# Nanobody variants against small ribosomal subunit protein uS8c

Target, small ribosomal subunit protein uS8c: MVNDTIADMLTGIRNANLAKHKVARVKATKITRCLANVLKEEGLIQNFEEIENNLQNELLISLKYKGKKRQPIITALKRISKPGLRGYANHKELPRVLGGLGIAILSTSSGIMTDQTARHKGCGGEVLCYIW

Starting nanobody, numbered sequentially along the chain: EVKLVESGGGLVQPGGSLRLSCAASGGTLSNVQVGWYRQTPGKQRDLVADIMDNGGTVYGDSVKGRFTISRDNTKNTVYLQMNSLKPEDTAVYYCARASDGVMVFIEDGYDYWGQGTQVTVSS

Predicted complex (target, then binder):
Amino acid sequence: MVNDTIADMLTGIRNANLAKHKVARVKATKITRCLANVLKEEGLIQNFEEIENNLQNELLISLKYKGKKRQPIITALKRISKPGLRGYANHKELPRVLGGLGIAILSTSSGIMTDQTARHKGCGGEVLCYIW
Amino acid sequence: EVKLVESGGGLVQPGGSLRLSCAASGGTLSNVQVGWYRQTPGKQRDLVADIMDNGGTVYGDSVKGRFTISRDNTKNTVYLQMNSLKPEDTAVYYCARASDGVMVFIEDGYDYWGQGTQVTVSS
């Protein structure tokens, strides 16, 4: 399930950030690779790489921190779409998170992307979460 | 408005135990992320323990294995059981609660904070 996979990945990143670990490990799937790439392009993680494993490949996500106290870049996240309750927006109704201070992550027919990218491409989709 | 009140702090000898309580009014501590943080004078707050909306837990490295966070939904209370206390555990301990539906990644993401309870570990 796309939302289950995304939720697991974000929980893994949150737990690692809370503990101030340098890396988080998540399952490597098509969806997690796509989301990791979006997070990297938005500067929310430093980098990621795929690690081969006999049973299940994993993504090793290099977490990004700022300042002397190593504060995580991501402050919080709000789930919008979840099992049993989907949130959709067309391209004219794409959200502005905190007046533009955060981003929305969407699943569209053209892939996982931010509200800014979706607006530029003129496409809508399922709003997965807000991040700020 | 959700209000959080910490209790259970005090003076304890090294190796001793304390249990901190975080009680909420004006809102529930069920199905939300709740964290315990501690602060010594002149320093930033440090994560002690966090309990997720689904019951999963995260601990700071310095307390892992010694402290346990738990939730009692019937009493609308989150607990921090602190065992094998050390002088470096001396701090003001704060309880924090996320807004509904929010996953918190750092302390700045918490919207509700208690006033704190002092824990002092000394011989």

All structures and binding outcomes described here were predicted computationally, and none was measured.

## CDR3 along the target strand

Step 1 combined I106L, D108L and G109V in CDR3, and predicted affinity fell far below that of the starting design, the first incumbent. Binder I106 had rested against target P72 and T75, while D108 and G109 only grazed the strand around T75. The variant could not be placed reliably, leaving the responsible substitution unidentified.

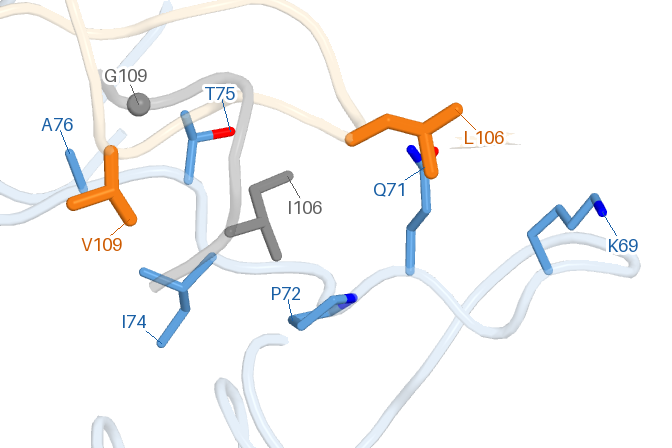
I106L and G109V overlaid on the earlier pose near target P72, T75 and A76, with old side chains gray, new ones orange and target residues blue. Each close-up shows one of several predicted models, with close polar atoms joined by dashes; the text goes by what most predictions agree on, which may be fewer bonds.

Step 2 introduced G101R and F105H: much worse predicted binding. Binder F105 had lain between the target helix (I13, R14, N17) and target residues I74 to L77, whereas G101 brushed L77 to R79. The more polar histidine may have suited that site poorly, or arginine may have been repelled by target K78 and R79.

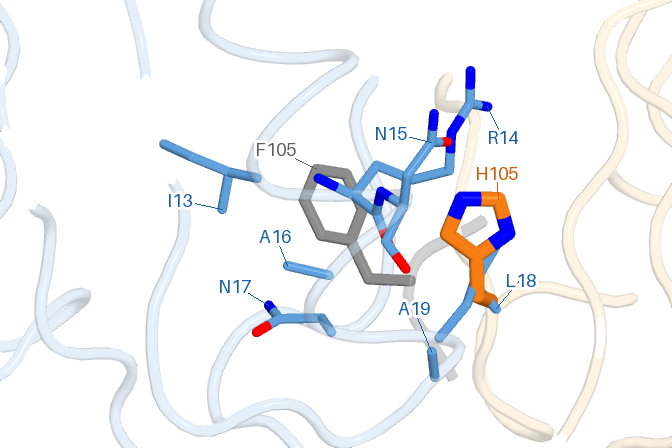
F105H on the earlier pose, beside target I13, R14 and N17.

In step 3, V102K and M103D yielded a binder predicted to grip far less firmly than the incumbent. Binder V102 had touched target K78 and W132, and M103 had packed against L10, T11, R14 and L77. Charged groups probably served these largely nonpolar contacts badly.

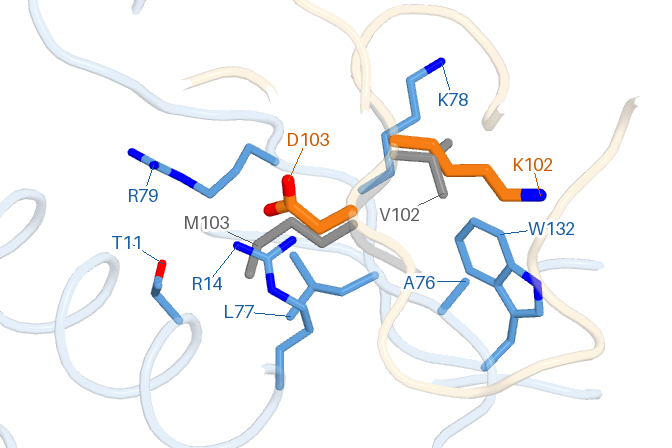
V102K and M103D on the earlier pose, near target R14, L77, K78 and W132.

## CDR2 and CDR3 around the target helix

The step 4 variant, M52E with I106V and G109W, had much lower predicted affinity. Binder M52, in CDR2, had leaned on target R14, and I106 on P72 and T75. No dependable complex emerged, although lost packing and crowding by tryptophan were both plausible causes.

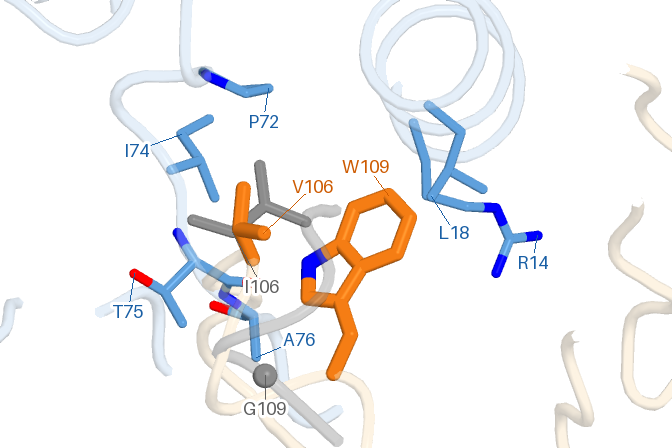
I106V and G109W on the earlier pose, near target P72, T75 and A76.

For D50K and F105R in step 5, binding was predicted to be far weaker. Binder D50 had contacted target L18, and F105 had lain against R14. Both substitutions added positive charge near that target arginine, which may have compounded the loss of the phenyl ring.

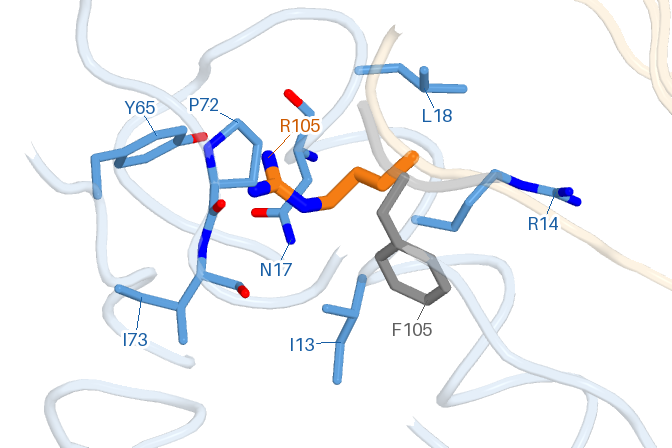
F105R on the earlier pose, near target I13, R14 and N17.

Step 6, V58M with M103R, produced a binder expected to hold the target much less firmly. Binder V58 had touched target N15, and M103 had sat between the helix and L77. With no reliable pose, repulsion between the new arginine and target R14 remained a conjecture.

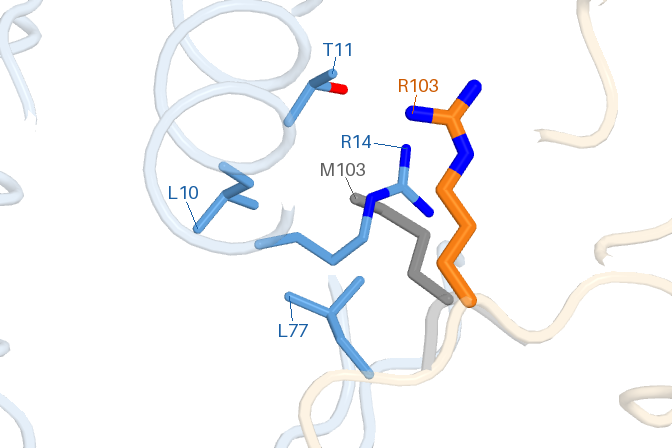
M103R on the earlier pose, among target L10, T11, R14 and L77.

In step 7, M52F with F105L lowered predicted affinity. Binder F52 reached target N15 and L18 as well as R14. Binder L105 kept the backbone hydrogen bond to target T75 and gained P72 but lost I13, suggesting that leucine filled the site less completely than phenylalanine. Neither substitution was tested alone.

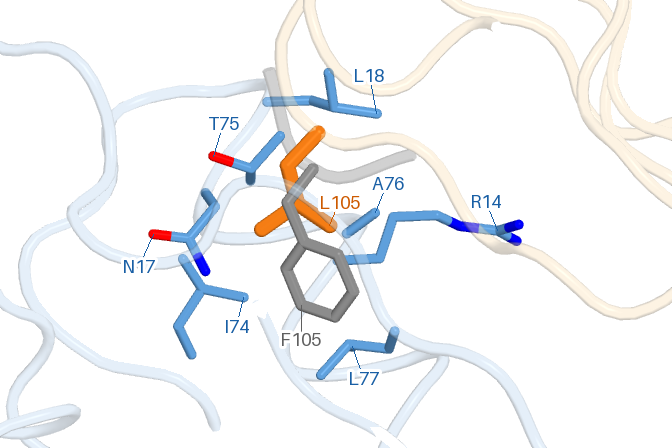
F105L among target R14, N17 and I74 to L77.

Step 8 brought V58I, M103L and D108Q: better predicted binding, making this the incumbent. Binder I58 extended its packing from target N15 to L18 and A19. Binder L103 gave up target L10 and T11 but retained R14 and L77, including the backbone hydrogen bond to L77, and Q108 stayed peripheral. Broader helix contact or a better fit of leucine could have explained the gain.

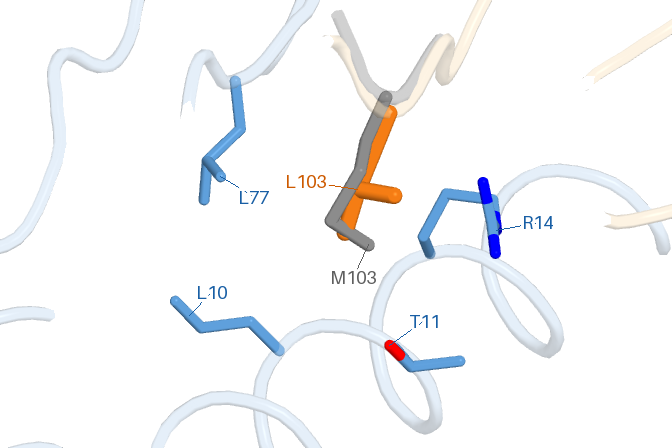
M103L among target L10, T11, R14 and L77.

In step 9, L103S, I106L and Q108I loosened the modelled grip relative to the new incumbent. Binder S103 formed a hydrogen bond to target R14 but no longer packed against L77. Binder L106 exchanged packing on target T75 for Q71, and I108 made little contact. The backbone bonds persisted, so reduced side-chain packing was a reasonable explanation.

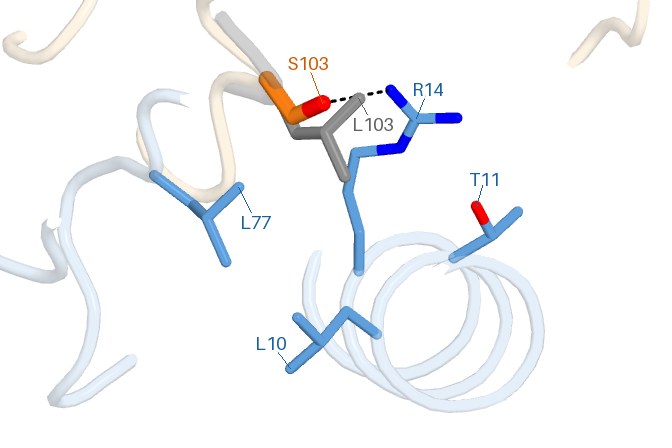
L103S among target L10, T11, R14 and L77.

The step 10 variant, M52L with I58Y and G109S, showed far lower computed affinity. Binder M52 and I58 had together covered target R14, N15, L18 and A19, while G109 skimmed the strand. Tyrosine may have been too bulky for the helix face, but no trustworthy pose was available to check this.

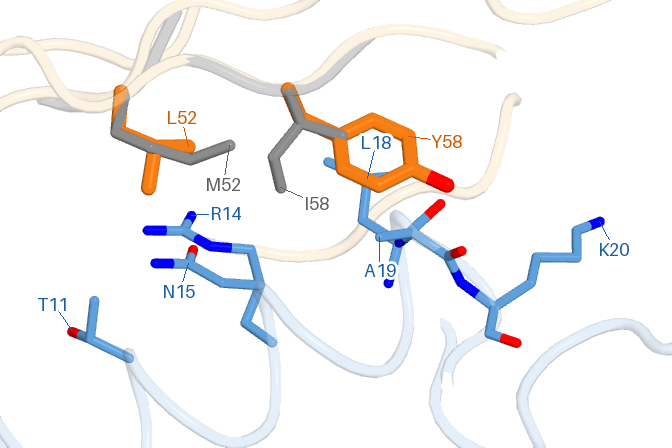
M52L and I58Y on the earlier pose, along target R14, N15, L18 and A19.

## The CDR loops near target R14 and R79

Step 11 paired Q33D in CDR1 with N54D in CDR2: much poorer expected binding. Binder Q33 had hydrogen-bonded to target R14, and N54 had no persistent target contact. These contacts did not explain the result.

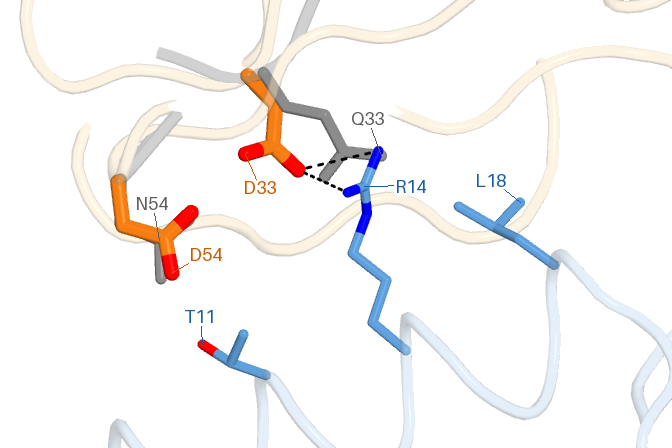
Q33D and N54D with target T11, R14 and L18.

In step 12, Q33D and I58V yielded a binder predicted to grip more firmly, and it became the incumbent. Binder D33 replaced the hydrogen bond to target R14 with a salt bridge, while the restored V58 kept N15 and L18 but lost A19. Elsewhere in the binder, D50 gained a salt bridge to R14 as D53 lost its own, the V104 backbone bonded to R14, and M52 reached target T11.

Better charge pairing around R14 probably contributed. Because Q33D appeared in both steps, N54D was the likelier liability in step 11, although those variants also differed at position 58.

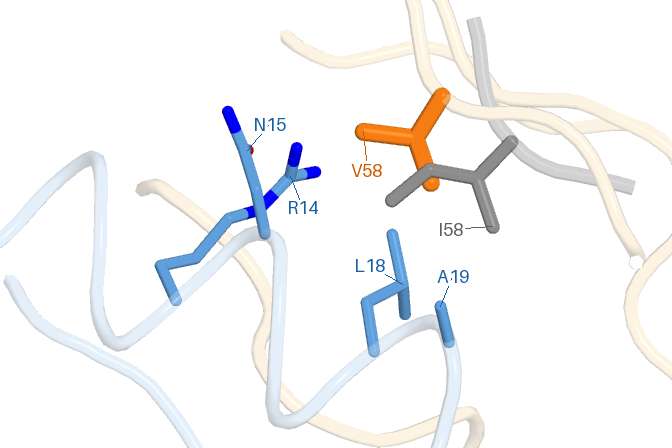
I58V beside target R14, N15, L18 and A19.

The step 13 variant, D53R with L103Y, had far lower predicted affinity than this incumbent. Binder D53 had by now formed a salt bridge with target R79, which charge reversal would be expected to break. Tyrosine may also have overfilled the space that L103 occupied between target R14 and L77.

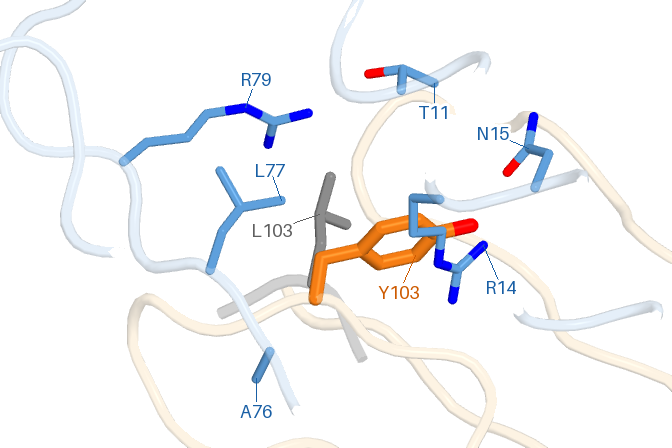
L103Y on the earlier pose, near target R14, L77 and R79.

## CDR3 from the target strand to the adjoining loop

For G101I, L103G and F105A in step 14, the predicted outcome was much worse binding. These binder positions had made backbone hydrogen bonds to target R79, L77 and T75, respectively. Truncating L103 and F105 presumably removed packing that supported this pairing, and isoleucine may not have fitted where glycine had.

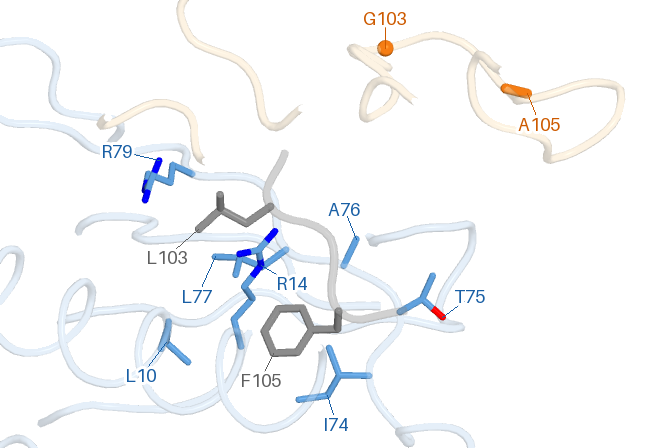
L103G and F105A on the earlier pose, near target R14 and I74 to L77.

In step 15, D100W, V102D and F105E gave a far weaker predicted hold on the target. Binder D100 had only brushed target K78, whereas V102 had packed against K78 and W132, and F105 between helix and strand. The cost of burying carboxylates at those hydrophobic positions was a plausible cause.

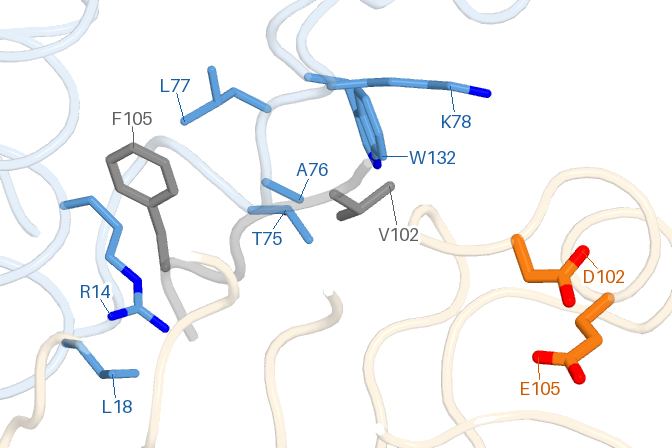
V102D and F105E on the earlier pose, near target R14, L77, K78 and W132.

The step 16 variant, I106G with Q108D, had higher predicted affinity and was carried forward. Binder G106 only grazed target L18, P72 and T75, and the restored D108 remained peripheral. However, new hydrogen bonds joined the binder D100 backbone to target K78, the F105 backbone to that of target L18, and E107 to target Q71. Glycine's flexibility may have let CDR3 settle more favorably, although its effect was not separated from that of Q108D.

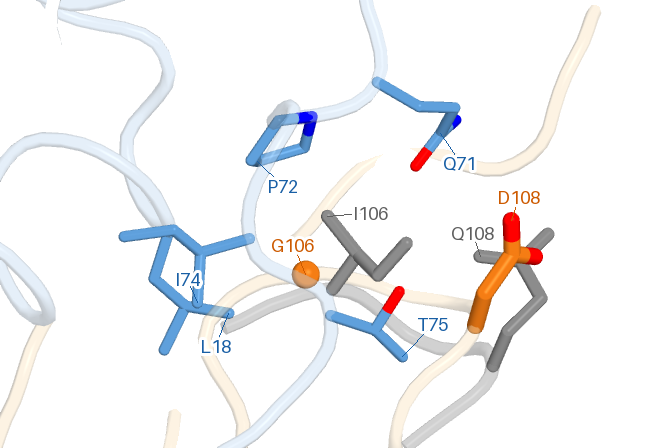
I106G and Q108D near target L18, Q71, P72 and T75.

## The whole interface

The step 16 design was the best overall and was predicted to bind far better than the start. It retained Q33D, M103L and I106G, with positions 58 and 108 back at their original residues.

Final nanobody: EVKLVESGGGLVQPGGSLRLSCAASGGTLSNVDVGWYRQTPGKQRDLVADIMDNGGTVYGDSVKGRFTISRDNTKNTVYLQMNSLKPEDTAVYYCARASDGVLVFGEDGYDYWGQGTQVTVSS

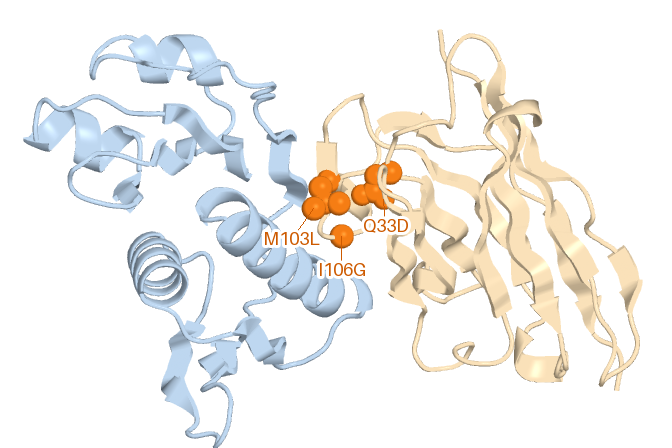
The final complex, with the target pale blue, the binder pale orange and side chains that differ from the start as orange spheres.

The predictions favored a CDR3 whose backbone paired with target T75, L77 and R79 through binder F105, L103 and G101. The preferred side chains were phenylalanine at 105, a medium aliphatic residue at 103 and valine at 102 against target W132, with glycine at 106 in the best design. They also favored acidic residues at binder 33 and 50 facing target R14 and at 53 facing R79, together with moderately sized hydrophobic residues at 52 and 58 along the helix.

Disfavored variants carried charges at binder 102, 103 or 105, very small or aromatic residues at 103, any tested replacement of F105, G101 or G109, basic residues at 50 or 53, or aspartate at 54. Since every step combined substitutions, these position-by-position preferences remained inferences.